Researcher: The target is 3-oxoacyl-[acyl-carrier-protein] reductase, with this sequence: MTDTDSIEAVLKQINEEFGAIDILVNNAGITRDNLLMRMKDDEWTDIMDTNLTSIFRLSKAVLRGMMKKRQGRIINVGSVVGTMGNAGQTNYAAAKAGVIGFTKSMAREVASRGVTVNTVAPGFIETDMTKALNDEQRAATLANVPAGRLGDPREIASAVAFLASPEAAYITGETLHVNGGMYMV

The starting minibinder is: SPFRPGVPVFWVFVFRLEDGREVPRRVYLTPPKTEADVTRVARENFEDHRRRHGLQPAVEVRLAYRAAL

Here is the predicted structure of the unmutated complex.
Amino acid sequence: MTDTDSIEAVLKQINEEFGAIDILVNNAGITRDNLLMRMKDDEWTDIMDTNLTSIFRLSKAVLRGMMKKRQGRIINVGSVVGTMGNAGQTNYAAAKAGVIGFTKSMAREVASRGVTVNTVAPGFIETDMTKALNDEQRAATLANVPAGRLGDPREIASAVAFLASPEAAYITGETLHVNGGMYMV
Amino acid sequence: SPFRPGVPVFWVFVFRLEDGREVPRRVYLTPPKTEADVTRVARENFEDHRRRHGLQPAVEVRLAYRAAL
């Protein structure tokens, strides 16, 4: 069951028992890769719903509590694909680019209340799936990564932790790119 | 569900101050993260909170609650 009512019920229970959410990390993401000429409507809508609309729903659900207590951290996990694009990923790229715009607009609304809203945009990160690559597949993946390696998930977690820290209190509306030099802005 | 691979998990960490006061931090994120990673995020957020409010550093942190959904 994918709906606003379920999310709101969980957050209401949390709020009643523990108080308002202090940190929201939006790390949801799926892919439905297809060339645009073959892309089905549900491959588009599923991606937009899961990768972008969910961020809207969760951010909206925690916003009032963060604003009232004048403190909060919202950290959206984007992707290098949201800025670079990638063939076969028009749906995913659109959703991840949308996260950047959402981050900026929300940040402007909440900054005076001590709430920061930022995006972390990973490049290629080691996963169980990438551990299964053979040497040729791995080399092809790394050809566009100047660091010469995939990132470690802990390096993404470190970026999220930094954005949650006091040293990041003046950073809002920003995208922190963690990609080994794959894409530079 | 838009949250299936990233089904949200929420965590409550409690930071105990030297004088015995306890300060909770509530973290809501879509998995997957290790507990160590989430603890570090919560600790950095606690540092921001305590400095804004003039609180002492924590002497202990514990996980008080974790639930999927």

Where do they meet?

Modeller: The binder's second strand pairs with the target strand carrying Ile23 to Val25. On one side, the binder's sheet meets target Leu11, Ile14 and Phe18. On the other, its helix lies across target Ala157, Val160 and Ala161 and reaches target Pro166, Gln71 and Arg73. All structures and binding outcomes here are computed, not measured.

Researcher: Take Pro32Glu + His49Tyr + Leu69Arg in the binder. Loop residue Pro32 grazes target Asn27, helix residue His49 hydrogen-bonds to target Gln71, and terminal Leu69 rests on target Val10. Would one anticipate weaker binding than the start?

Modeller: Yes, weaker binding is anticipated, with no reliable pose. Burdening a hydrophobic contact with charge or disturbing the hydrogen bond could each contribute.

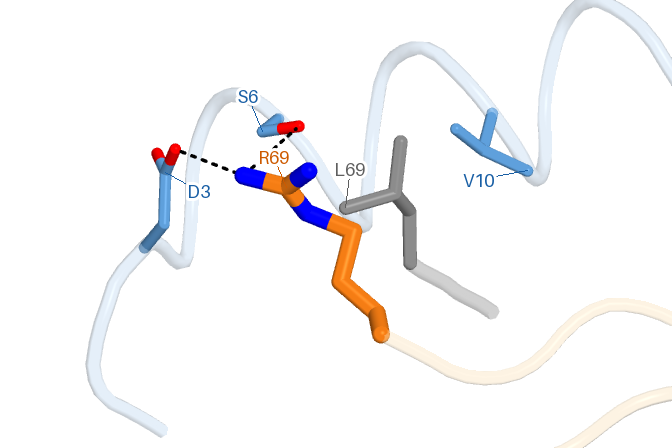
Leu69Arg near target Asp3, Ser6 and Val10, with the old side chain gray, the new one orange and target residues blue. These views use one predicted model apiece and draw its polar contacts as dashes; the text goes by what most predictions agree on, which may be fewer bonds.

Researcher: Binder helix residue Arg52 hydrogen-bonds to the backbone of target Gly114 but sits near the like charge of target Arg73. Does Arg52Asn leave binding unchanged?

Modeller: No, predicted binding drops sharply, and the pose becomes uncertain. Asparagine is probably too short for that backbone bond, which seems to outweigh any repulsion.

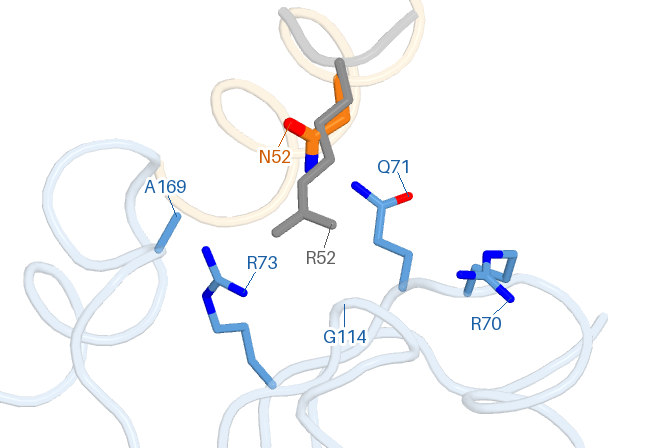
Arg52Asn laid onto the earlier pose, near target Gln71, Arg73 and Gly114.

Researcher: In the binder's helix, Glu44 touches target Ala161 and Ser165 near target Glu167, and Asn45 touches target Ile23. Binder Leu69 meets target Val10. Is Glu44Lys + Asn45Asp + Leu69Ala a better binder?

Modeller: No, it is predicted to be much poorer, without a dependable pose. Lysine might suit the nearby acid, but aspartate may pay for putting charge against target Ile23. The effects cannot be separated.

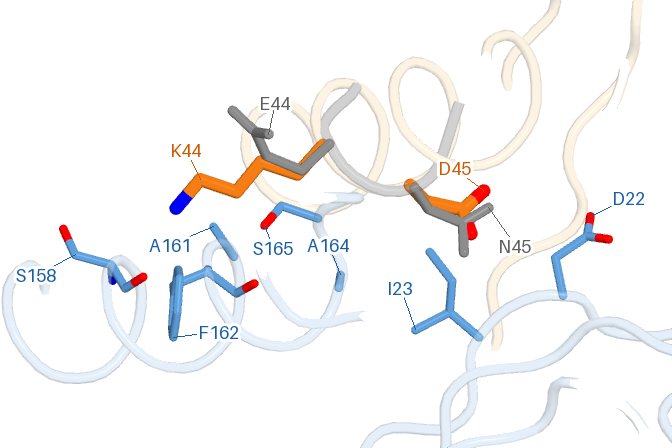
Glu44Lys and Asn45Asp laid onto the earlier pose, near target Asp22, Ile23, Ala161 and Ser165.

Researcher: Binder Pro2 and Phe3, in the opening loop, have no lasting target contacts, while strand residue Arg25 forms a salt bridge with target Asp22. Would you expect Pro2Leu + Phe3Tyr + Arg25His to help engagement?

Modeller: No, it is expected to hinder engagement greatly, and no clear placement emerges. Histidine, shorter and mostly neutral, plausibly gives up the salt bridge, though the loop mutations may matter too.

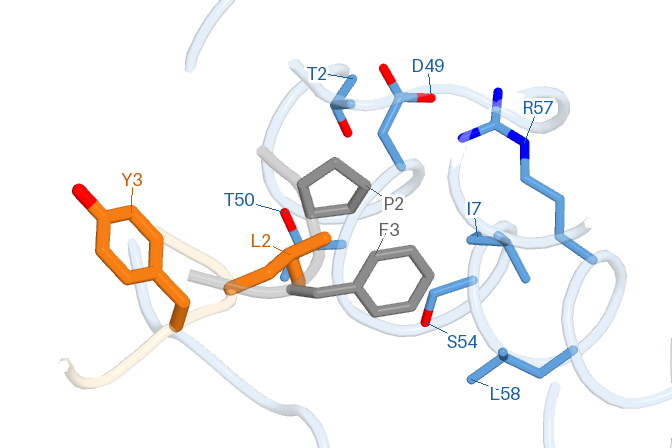
Pro2Leu and Phe3Tyr laid onto the earlier pose, near target Ile7, Ser54, Arg57 and Leu58.

Researcher: Asn45Thr alone changes the binder helix residue against target Ile23. Would one anticipate weaker binding?

Modeller: Yes, far weaker binding is anticipated, and the pose is unreliable. Threonine branches close to the backbone, which may strain the helix or fit this spot poorly.

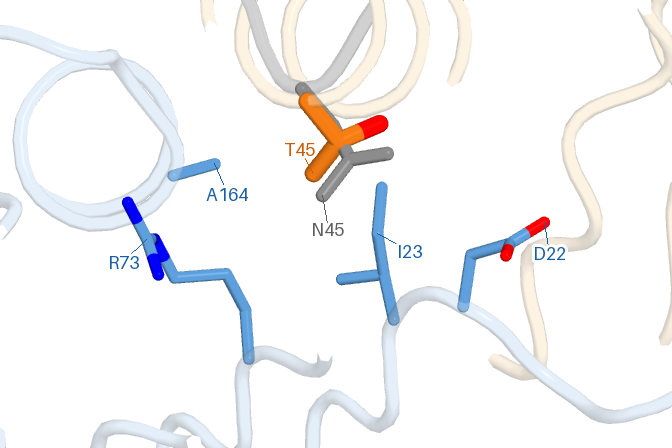
Asn45Thr laid onto the earlier pose, near target Asp22, Ile23, Arg73 and Ala164.

Researcher: The binder's terminal Ser1 has no persistent target contact. Does Ser1Thr leave binding unchanged?

Modeller: No, computed binding goes down and the placement is uncertain. The contacts do not explain this. The start remains the running best.

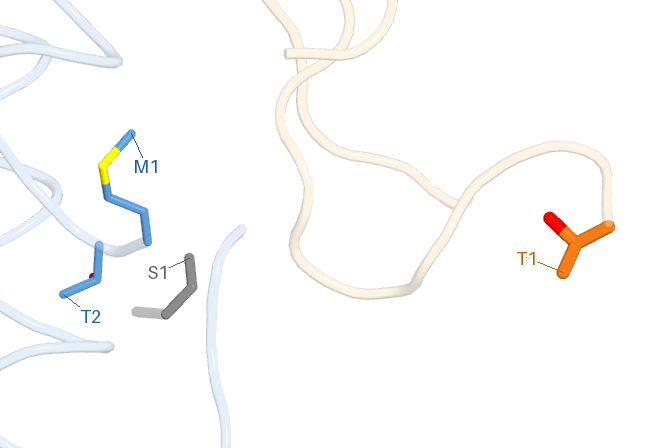
Ser1Thr laid onto the earlier pose, near target Met1 and Thr2.

Researcher: Consider Lys33Phe + Val41Ile + Asp48Glu. Binder loop residue Lys33 brushes target Asn27 and Ile156. In the binder's helix, Val41 sits on target Ile23, Val160 and Ala161, while Asp48 bonds with target Gln71 and Arg73 and touches target Pro166. Is this a better binder?

Modeller: Yes, it is predicted to be far better and becomes the running best. Binder Phe33 covers target Val25, Asn27, Ala157 and Val160. Binder Ile41 brings more bulk to the same partners. Binder Glu48 keeps the hydrogen bond and salt bridge, adding packing against target Arg73 and Ser165. Fuller burial of hydrophobic surface is a likely reason, but no single mutation can be credited.

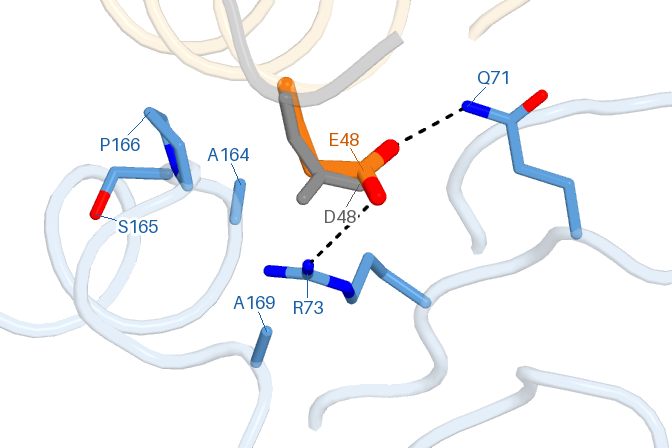
Asp48Glu near target Gln71, Arg73, Ser165 and Pro166.

Researcher: Binder helix residue Glu47 leans on target Pro166. Would you expect Glu47Phe to help engagement?

Modeller: No, it is expected to hinder engagement severely. The ring finds no stable partner, binder Arg51 loses its salt bridge to target Glu167, and binder Thr30 loses a hydrogen bond to the backbone of target Ala28. This edge may suit a long, flexible polar side chain better.

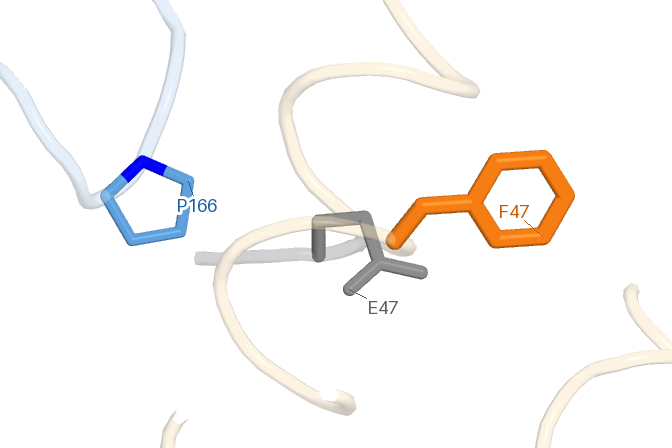
Glu47Phe near target Pro166.

Researcher: Binder helix residue Arg51 touches target Pro166 besides pairing with target Glu167. Would one anticipate Arg51Gln to bind less well than the running best?

Modeller: No, comparable binding is anticipated, and it is not carried forward. Glutamine keeps the proline contact without the salt bridge, while binder Arg40 gains a hydrogen bond to the backbone of target Arg154. The bridge appears dispensable, so its loss alone probably does not explain Glu47Phe.

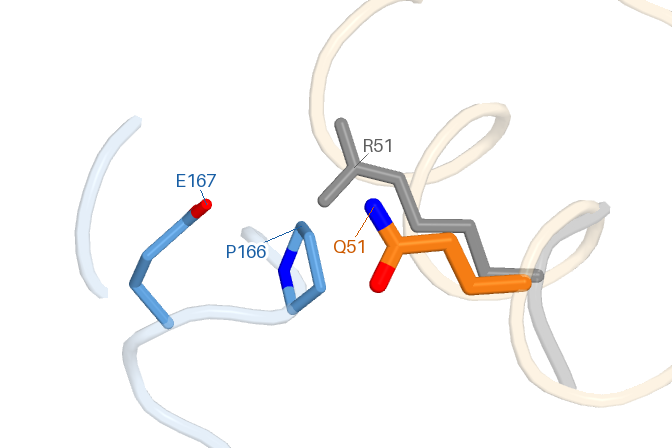
Arg51Gln near target Pro166 and Glu167.

Researcher: Binder strand residue Arg26 hydrogen-bonds to the backbone of target Phe18 and Ala20 and forms a salt bridge with target Asp22. Binder Glu48 pairs with target Arg73 and, like binder His49, bonds to target Gln71. Does Arg26Tyr + Glu48Arg + His49Ala leave binding unchanged?

Modeller: No, modelled binding falls steeply, leaving no trustworthy pose. Several polar links are probably lost together, and the new arginine would face the positive charge of target Arg73.

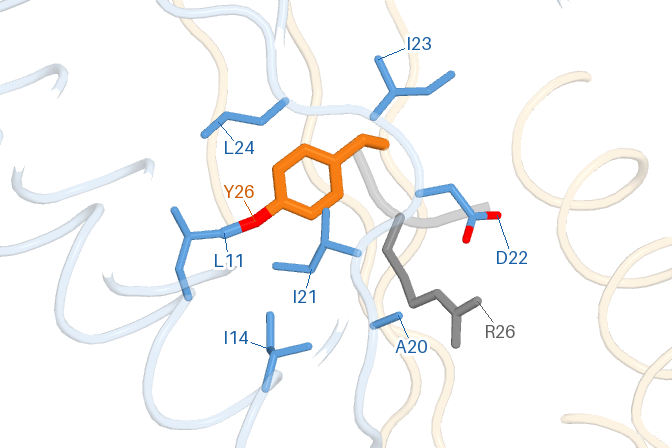
Arg26Tyr near target Ala20, Ile21, Asp22 and Ile23.

Researcher: Binder strand residue Leu29 contacts target Val25, while binder Glu47 and Glu48 meet target Pro166, with Glu48 also bonding to target Gln71 and Arg73. Is Leu29Tyr + Glu47Asn + Glu48Met a better binder?

Modeller: No, it is predicted to be far poorer, and its placement is unresolved. Methionine cannot form the salt bridge and tyrosine may crowd the strand, though neither effect is isolated.

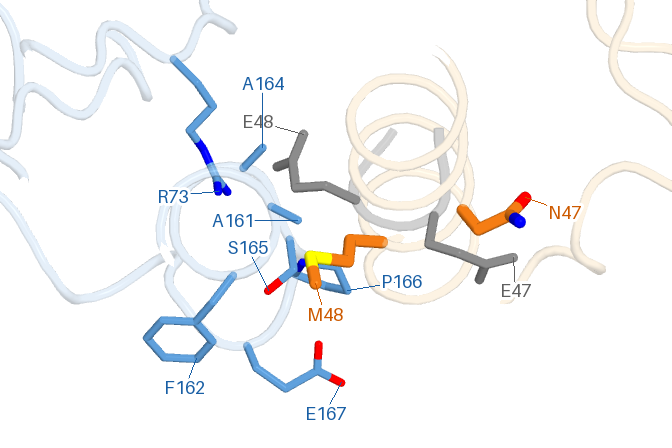
Glu48Met and Glu47Asn laid onto the earlier pose, near target Arg73, Ser165 and Pro166.

Researcher: Pro2, in the binder's opening loop, makes no consistent contact with the target. Would you expect Pro2Ala to help engagement?

Modeller: No, predicted engagement seems unaffected, and the running best stands. Alanine has no regular partner either. Elsewhere, binder Thr30 trades its hydrogen bond to the backbone of target Ala28 for one from its own backbone to target Asn27. The interface apparently does not need proline's rigidity here.

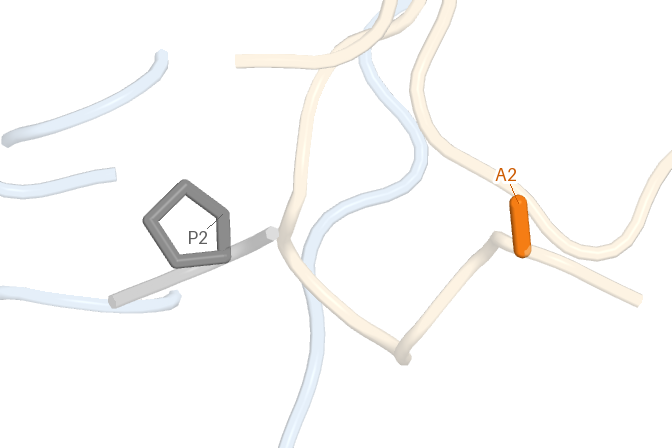
Pro2Ala with the old binder laid onto the new pose and no target residue close enough to draw.

Researcher: Binder Ser1 lacks a regular partner, Val12 on the first strand touches target Phe18, and binder Asn45 touches target Ile23. Would one anticipate Ser1Trp + Val12Ile + Asn45Tyr to bind less well than the running best?

Modeller: Yes, much weaker binding is anticipated. Tryptophan reaches target Ile156, isoleucine keeps target Phe18, and tyrosine spreads over target Asp22, Ile23, Gly72 and Arg73, hydrogen-bonding to the glycine's backbone. However, binder Tyr28 loses target Ile21, and binder Phe33 shifts from target Val25 to Ile156. The added bulk may displace packing that matters more than the new contacts.

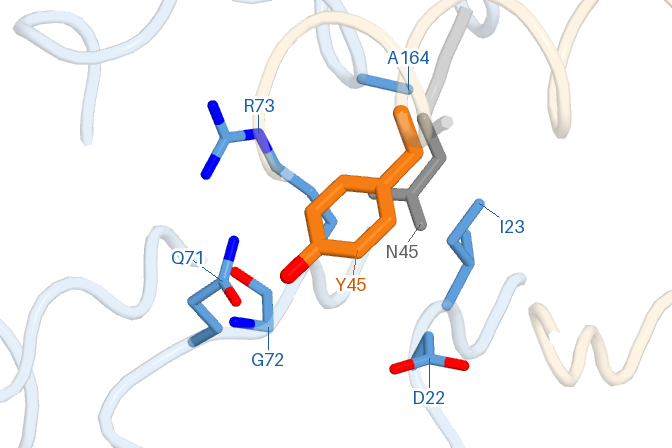
Asn45Tyr near target Asp22, Ile23, Gly72 and Arg73.

Researcher: Binder Tyr28, on the pairing strand, lies against target Ile21, Leu24 and Leu58, and its backbone hydrogen-bonds to that of target Ile23 and Val25. Does Tyr28Leu leave binding unchanged?

Modeller: No, computed binding goes up, and this variant becomes the running best. Leucine keeps the strand pairing and the contacts with target Ile21 and Leu24, and it touches target Leu11 in place of Leu58. Binder Pro8 now covers target Leu58, and binder Phe10 gains target Phe18. A smaller, wholly nonpolar side chain probably fits this aliphatic pocket better and lets its neighbours settle closer.

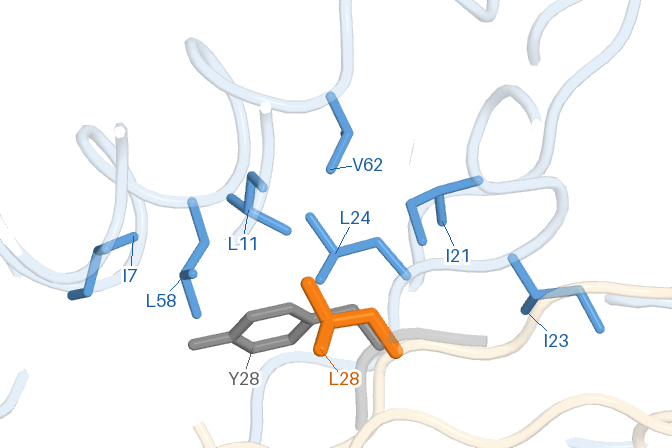
Tyr28Leu near target Leu11, Ile21, Leu24 and Leu58.

Researcher: In the binder's sheet, Phe10 meets target Ile14, Phe18 and Ile21, and Val27 meets target Ile23. Binder Glu44 rests on target Ala161 and Ser165, close to the like charge of target Glu167. Is Phe10Tyr + Val27Leu + Glu44Leu a better binder?

Modeller: No, it is predicted to be poorer. Each new side chain keeps the same packing partners, and binder Asn45 gains a hydrogen bond to the backbone of target Ala164. But binder Leu28 loses target Leu11, and binder Arg26 no longer packs against target Asp22. A hydroxyl in a hydrophobic patch or extra bulk on the strand may loosen the fit, outweighing any relief of charge repulsion.

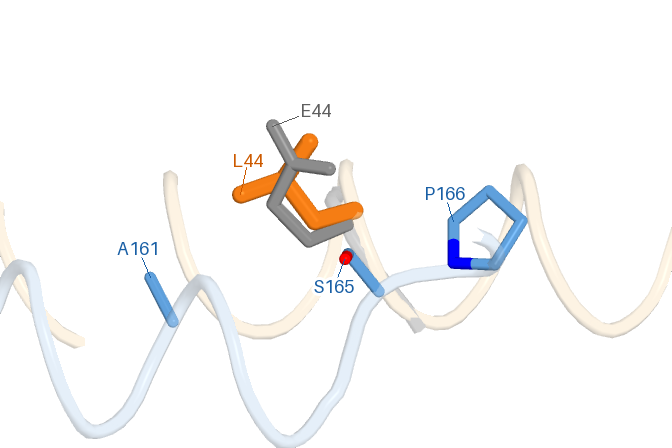
Glu44Leu near target Ala161, Ser165 and Pro166.

Researcher: Binder Phe3 has no fixed partner, binder Leu29 touches target Val25, and binder Glu48 bonds to target Gln71 and Arg73 while lying against target Ser165 and Pro166. Would you expect Phe3His + Leu29Val + Glu48Asp to help engagement?

Modeller: No, modelled engagement is about the same, so the running best stays. Histidine finds no lasting contact, and valine still meets target Val25. Aspartate keeps the salt bridge to target Arg73 and the contact with Pro166, but lets go of target Gln71 and Ser165. Both variants that removed this acid fared far worse, so its charge may matter more than its length, though other mutations were always present.

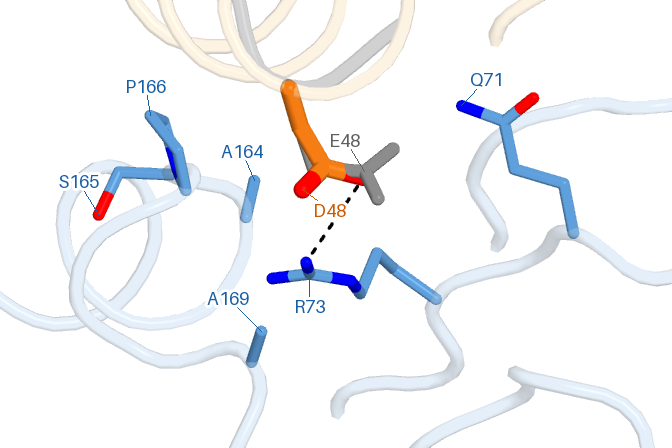
Glu48Asp near target Gln71, Arg73, Ser165 and Pro166.

Researcher: Binder Val27 sits on target Ile23, binder Phe33 covers target Val25, Asn27, Ala157 and Val160, and binder Glu47 touches target Pro166. Would one anticipate Val27Ile + Phe33Ile + Glu47Lys to bind less well than the running best?

Modeller: No, comparable binding is anticipated, and the mutations are not kept. Binder Ile27 holds target Ile23 and binder Lys47 holds target Pro166, while binder Ile33 has no steady partner. Binder Asn45 gains a hydrogen bond to the backbone of target Ala164, but binder Pro31 loses its backbone bond to target Asn27. Either the phenylalanine matters less than its contacts suggest or the other mutations compensate.

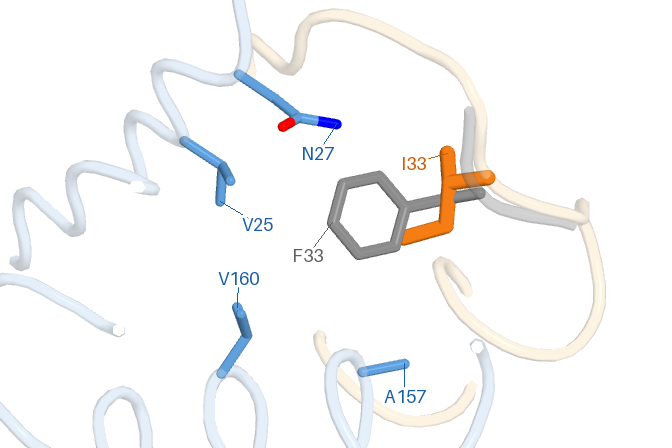
Phe33Ile near target Val25, Asn27, Ala157 and Val160.

Researcher: Which design is best overall?

Modeller: It is the start with Tyr28Leu + Lys33Phe + Val41Ile + Asp48Glu, predicted to bind far better and with a confidently modelled interface. Its sequence is: SPFRPGVPVFWVFVFRLEDGREVPRRVLLTPPFTEADVTRIARENFEEHRRRHGLQPAVEVRLAYRAAL

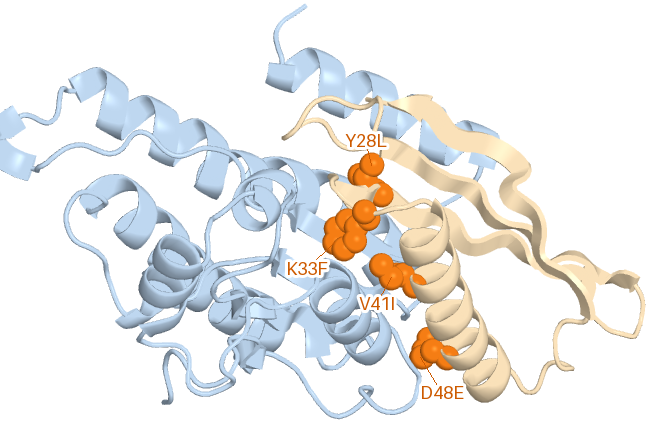
The final complex, with the target pale blue, the binder pale orange and the side chains that differ from the start as orange spheres.

Researcher: What does this target want from a binder?

Modeller: The predictions favor a strand, binder positions 26 to 30, paired with target Asp22 to Val25 and flanked by nonpolar side chains. Leucine is preferred to tyrosine at binder position 28, the only gain traced to one mutation, beside binder Phe10 and Val12 on target Phe18. Binder Phe33 and Ile41 cover the patch around target Val160, although they share their credit with binder Glu48.

Around that core, the predictions favor keeping the binder's polar links: arginines at 25 and 26 for target Asp22, an acid at 48 for target Arg73, histidine at 49 for target Gln71, and arginine at 52 to reach the backbone of target Gly114. Of these, only Arg52 was changed alone. Binder position 45 is best left as asparagine, since every variant replacing it fared far worse. Positions 47 and 51 appear to accept long polar side chains of differing charge.

The predictions disfavor phenylalanine at binder position 47, a short side chain at 52 and, less certainly, losing the acid at 48 or adding bulk that disturbs the packing along the paired strand.